The target was a STAS domain-containing protein from Thiomicrospira.

Target sequence: MSSVSAKLNGDCLELAVDGVFDIELYHDFNNAYKDYLGKANHYIIDFDRTDRIDSAALGLMLLMRQKVGTESKAIKLINANEKVKRSLDTAQFGKLFDMDA

Starting nanobody, numbered sequentially along the chain: DVQLVESGGGLVQAGGSLGLSCAASGTISSKGLMGWYRQAPGKQREMVATSITARLAVYADSAKGRFTISRDNAKNTVYLQMNSLKPEDTAVYYCNYLPDGSDGLIEAYWGQGTQVTVSS

Computed backbone of the complex, before any changes:
């Protein structure tokens, strides 16, 4: 069972994706951050409990980035497992998102 | 196997318009991403526009308001309409396809690229 949760910590909105990140999470993912646009200054997507992602999930992350603002790397990606990190690398997300090596 | 064939590149004057298309041969998923990247001389390849679904797309800041991506899933084709072209848009434009990645691994497919040259 997959889910998205959000917690505002100071001016940083922390999203956690549990399970499989795919198009079925579109509404949950969008709803997790949409009301904080213009209010949060930083965003984290935490993949600690994320088993895998598909290309639709990569697309949803790009959509979030477009809505948040693309002038800086305002969205940080953390705790990706090897499969998730490989997918992010294949899409060259290090050029668009703040990724730790 | 998937092959991507770009067309529509060429020489255009600043302020002009150009339409690119990219046809995919083989079986592709409507859940996959199709998009356009470009590489200018001396620069790294960058995303220009990505079609997430037939109705949902994202754009680089440099493309917003001037470029429009569209996708025809029935024809396995993605298009990029480029208006108000500037010399800094000069680059090789590449079509990109990321399959849906049902096994959690995503492989990238790239076209050969089409040259767009915008003269002042």
């Amino acid at each position: 069972m997959s889910s998205v949760s959000a917690k505002l910590n100071g001016d940083c909105l922390e999203l956690a994706v549990d399970g499989v990140f795919d198009i079925e999470l579109y509404h949950d993912f969008n709803n997790a951050y949409k009301d904080y646009l213009g209010k949060a200054n930083h965003y984290i997507i935490d993949f600690d409990r994320t088993d895998r992602i598909d290309s639709a999930a990569l697309g949803l992350m790009l959509l979030m980035r477009q809505k948040v603002g693309t002038e800086s790397k305002a969205i940080k990606l953390i705790n990706a497992n090897e499969k998730v990190k490989r997918s992010l690398d294949t899409a060259q997300f290090g050029k668009l998102f703040d990724m730790d090596a | 196997d998937v092959q991507l064939v770009e067309s529509g590149g060429g020489l255009v004057q600043a302020g002009g318009s150009l339409g690119l298309s990219c046809a995919a041969s083989g079986t592709i998923s409507s859940k996959g991403l199709m998009g356009w990247y470009r590489q200018a001389p001396g620069k790294q390849r960058e995303m220009v526009a990505t079609s997430i679904t037939a109705r949902l797309a994202v754009y680089a800041d440099s493309a917003k308001g001037r470029f429009t991506i569209s996708r025809d899933n029935a024809k396995n084709t993605v298009y990029l309409q480029m208006n108000s072209l500037k010399p800094e848009d000069t680059a090789v434009y590449y079509c990109n396809y990321l399959p849906d990645g049902s096994d959690g691994l995503i492989e990238a497919y790239w076209g050969q690229g089409t040259q767009v040259t915008v003269s002042s």

Every structure and binding effect described here came from a computer prediction of the interface, and none was measured.

The first candidate combined I52L in CDR2 with A108S in CDR3, and its predicted affinity decreased. In the parent sequence, I52 had rested against the target's G59, while A108 only grazed the target's T90. The edited nanobody could not be placed reliably, so neither edit could be singled out.

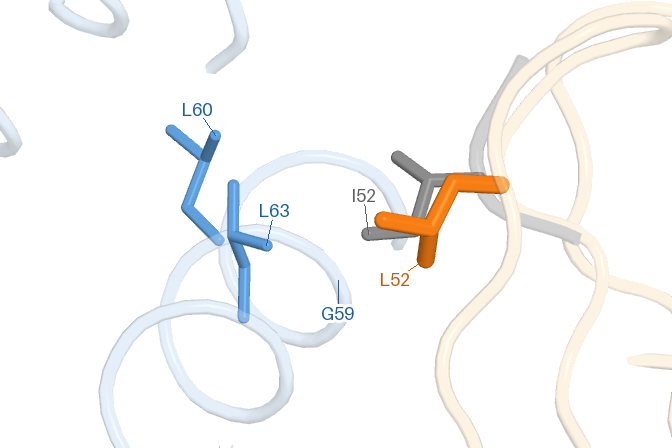
I52L beside target residues G59, L60 and L63, with the old side chain in gray, the new one in orange and the target in blue. In every panel, a dashed line is a polar contact in that particular model; the discussion ignores those that don't recur across predictions.

Pairing S102Y with A108S, both in CDR3, was expected to enhance affinity. Y102 made no lasting contact, and S108 stayed at the fringe of the target's T90. Elsewhere, binder T53 and L56 picked up target I23 and Y26, while binder L33 and T50 lost target L58 and L62. Any benefit was probably indirect. Both edits entered the parent sequence.

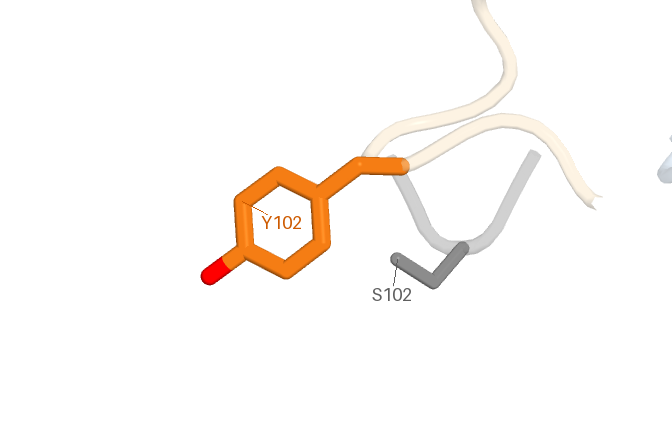
S102Y, with no target residue near enough to be drawn.

With I52L alone, predicted affinity decreased sharply. I52 had lain against the target's A56 and G59, and the leucine version found no dependable binding position. Leucine branches farther from the backbone than isoleucine, which may have fitted poorly against the helix in this parent sequence.

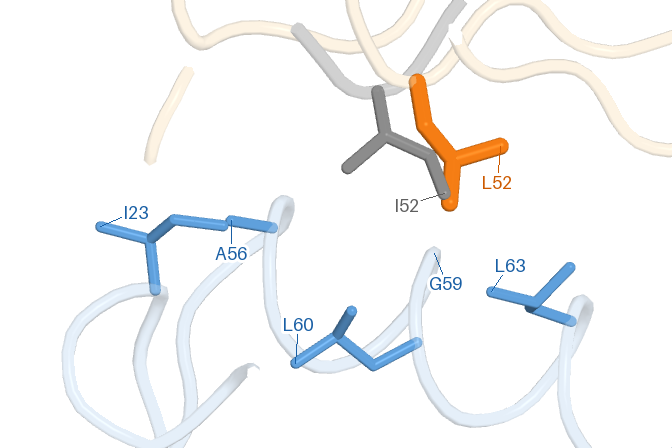
I52L with target residues I23, A56, G59, L60 and L63.

T53D in CDR2 and L98P in CDR3 were together expected to reduce affinity greatly. D53 gave up threonine's contact with the target's I23. L98 had skimmed target S55, L58 and A91, but the nanobody now bound differently, leaving P98 loosely near target L63. A charge beside a hydrophobic residue or a proline constraining the loop could each have been responsible.

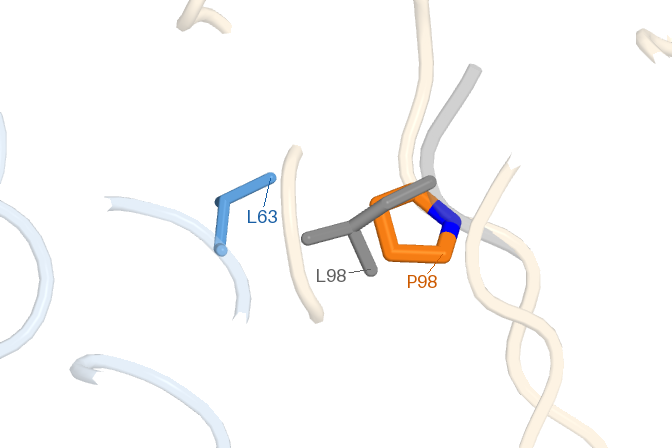
L98P and target L63, with the old binder overlaid on the new pose.

The next candidate carried L56T, L98I and I106F, and predicted affinity fell steeply. Binder L56 had touched target Y26 and L63, L98 had made only light contacts, and I106 had formed a backbone hydrogen bond to target T90. No trustworthy complex emerged to show which change mattered.

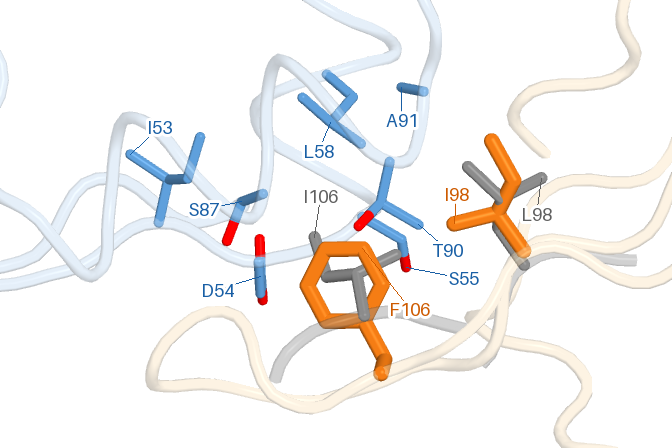
I106F and L98I among target residues including L58, S87, T90 and A91.

P99D, in CDR3, increased predicted affinity. The proline's backbone hydrogen bond to the target's S55 disappeared, and aspartate found no regular partner. However, binder K31 gained a backbone hydrogen bond to S55, and binder L33 and T50 regained target L58 and L62, while the contacts with target I23 and Y26 lapsed. Removing the rigid proline may have let the loops settle differently. D99 was carried forward.

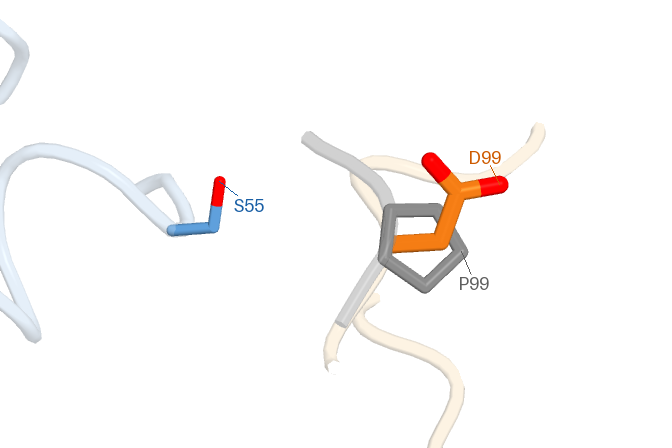
P99D next to target S55.

Combining D100S and L105F left predicted affinity about the same. D100 had hydrogen-bonded to the target's S55 while sitting near the like-charged target D54. Serine removed that charge and still bonded to S55 through its backbone. F105 kept leucine's contact with target K83 but lost R86, and binder L98 slipped off target A91. Gains and losses may have cancelled, and neither edit was kept.

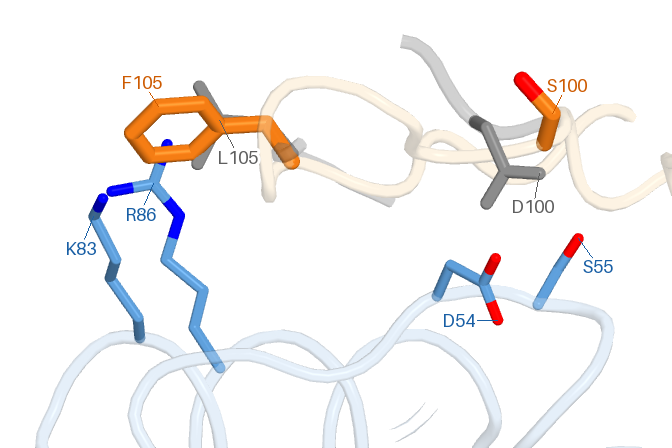
D100S and L105F with target residues D54, S55, K83 and R86.

I52L together with I106S was expected to reduce affinity by a wide margin. Binder I52 had touched target G59, and I106 had nestled among target D54, S55, L58 and S87. The candidate could not be positioned with confidence. A small polar serine would plausibly leave that site underfilled, but I52L had already been disruptive on its own.

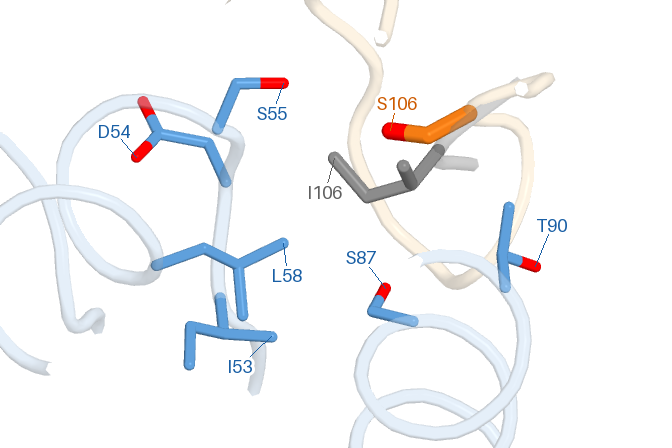
I106S amid target residues including D54, S55, L58 and S87.

Predicted affinity decreased with the aromatic pair L56Y and L105W. Binder Y56 reached the target's Y26 but abandoned L63, while W105 touched target K83 and R86 just as leucine had. Losing the hydrophobic contact with L63 was a plausible cost, though the edits were not tested separately.

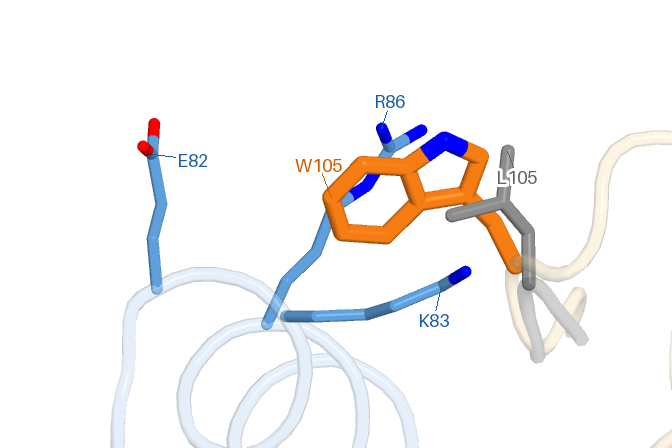
L105W beside target residues E82, K83 and R86.

A candidate with I52L and L105E showed essentially unchanged predicted affinity. This time L52 sat against the target's G59 as isoleucine had, suggesting that its effect depended on the surrounding sequence. E105 stayed against target K83 and formed a salt bridge with R86. The negative charge suited this basic patch, but the pair brought no net gain and was not adopted.

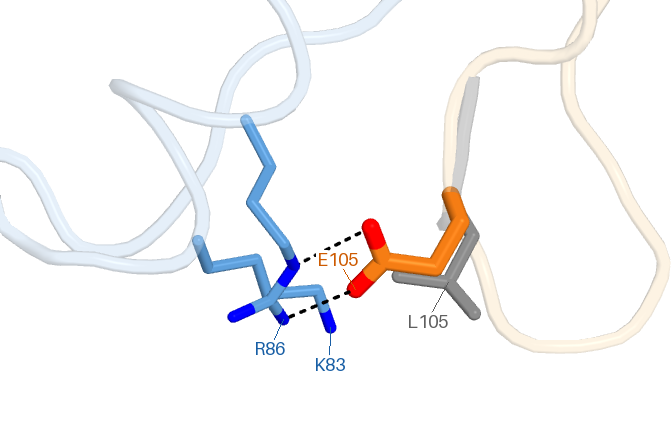
L105E facing target residues K83 and R86.

L56W with D100G was also expected to leave affinity much as it was. Binder W56 covered the target's Y26 while retaining L63. G100 shed the charge near target D54, but also aspartate's hydrogen bonds to S55. The backbone of binder D99 gained a bond to S55 as K31 lost its own. These exchanges appeared to balance, and the parent sequence stood.

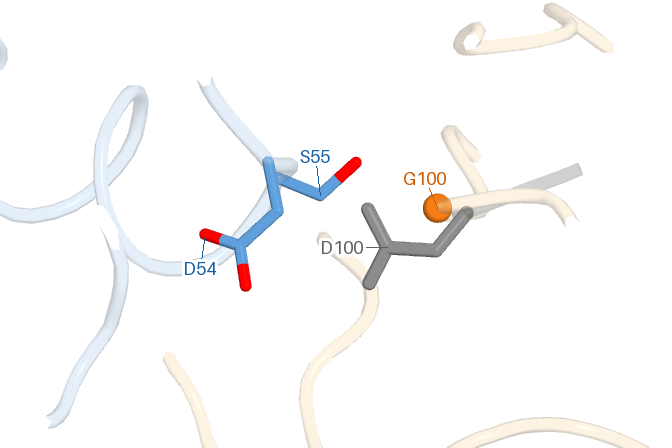
D100G near target residues D54 and S55.

Next came I52L, A54E and D99G, which together increased predicted affinity. L52 preserved the contact with target G59, binder position 54 had no consistent partner as either alanine or glutamate, and G99 only brushed target S55. The contacts did not explain the gain, although a flexible glycine may have eased the shape of CDR3. All three edits joined the parent sequence.

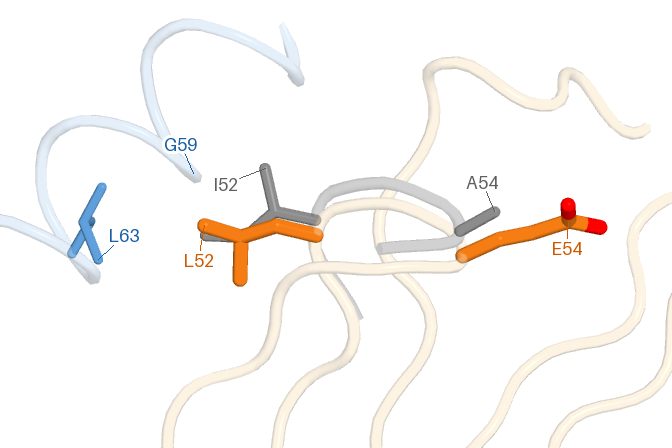
I52L and A54E with target residues G59 and L63.

Two smaller CDR2 side chains, L52S and L56V, were expected to reduce affinity. Binder V56 still reached the target's L63, but S52 no longer held against G59. Glycine leaves a shallow hollow on a helix, and serine was probably too short and polar to fill it, though the valine may also have contributed.

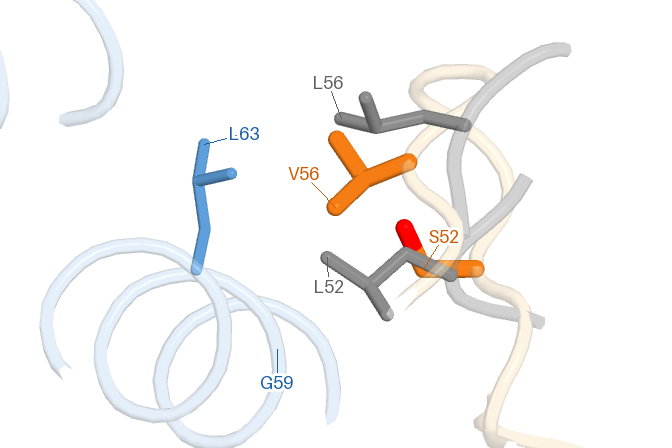
L56V and L52S opposite target residues G59 and L63.

The single edit L98H decreased predicted affinity. Histidine touched the target's A91 just as leucine had, so no lost contact accounted for the result. A polar ring may simply be a poorer partner for alanine's methyl group.

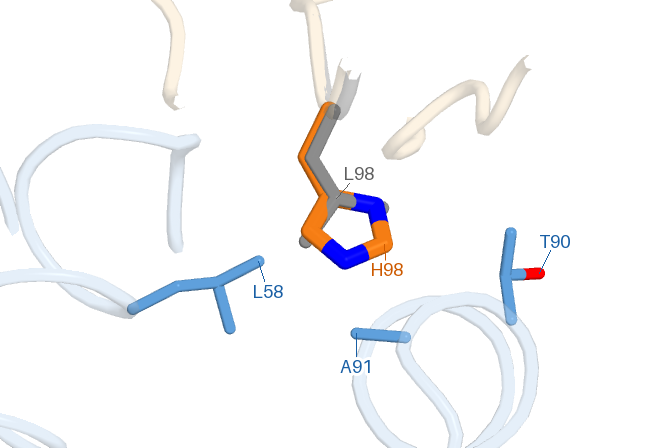
L98H with target residues L58, T90 and A91.

L52Y, L105K and I106Q together lowered predicted affinity. Binder Y52 left target G59 for I23, S55 and A56. K105 lost target K83 and put a positive charge against R86. Q106 hydrogen-bonded to target S87 and the backbone of I53, but surrendered isoleucine's packing with D54, S55 and L58. Binder T50 also lost target L62. The new contacts apparently failed to make up for the old ones.

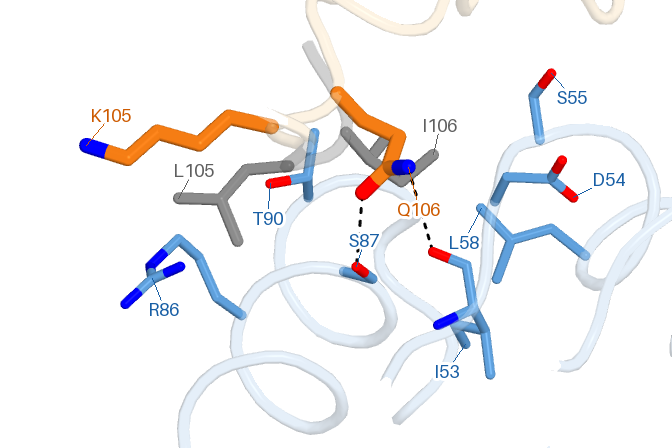
I106Q and L105K among target residues including I53, L58, R86 and S87.

With L33F in CDR1 and G99I and S108Y in CDR3, predicted affinity dropped heavily. Binder L33 had fitted against target L58 and G59, while G99 and S108 had lain at the edges of target S55 and T90. Every replacement was bulkier, so crowding was possible, but the modelled complex was too uncertain to confirm it.

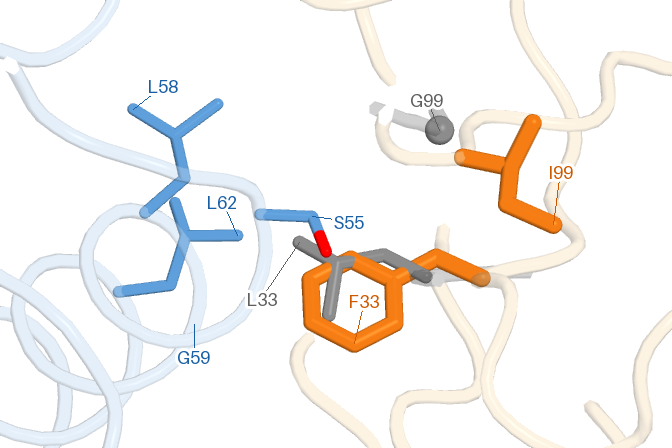
L33F and G99I with target residues S55, L58, G59 and L62.

The best design overall carried I52L, A54E, P99G (by way of aspartate), S102Y and A108S. Its interface was modelled with confidence, and its predicted affinity was far higher than that of the starting nanobody.

Final sequence: DVQLVESGGGLVQAGGSLGLSCAASGTISSKGLMGWYRQAPGKQREMVATSLTERLAVYADSAKGRFTISRDNAKNTVYLQMNSLKPEDTAVYYCNYLGDGYDGLIESYWGQGTQVTVSS

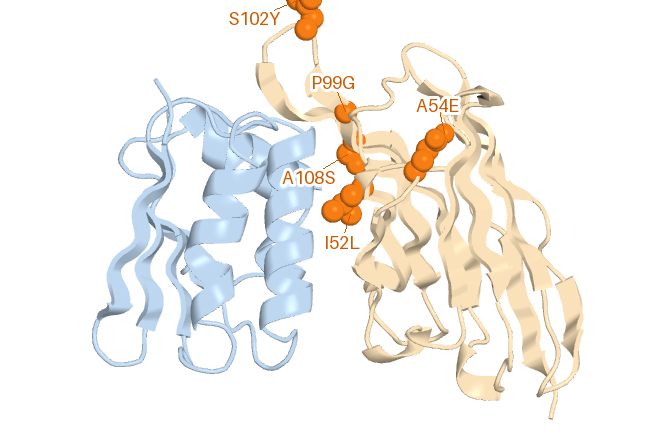
The final complex, with the target in pale blue, the binder in pale orange and side chains that differ from the start as orange spheres.

Against this target, the predictions favored covering the helical face at L58, G59, L62 and L63 with medium-sized, mostly hydrophobic side chains: binder L33, T50, L52, L56 and V58. In CDR3, they favored leucine at 98 against target A91 and isoleucine at 106 between target L58 and S87. Polar contacts framed this core, with binder K31 and D100 bonding to target S55, Y59 to Q66, and D61 to T70.

Binder positions 100 and 105 appeared more forgiving, and either leucine or glutamate at 105 suited target K83 and R86. Aspartate at 99 was preferred to proline, and glycine there featured in the best design. The predictions argued against histidine at 98 and, with less certainty because the edits came in groups, against serine or tyrosine at 52, polar residues at 106, lysine at 105 and extra bulk at 33 or 99. Even the conservative swap of isoleucine for leucine at 52 needed judging in its own sequence context.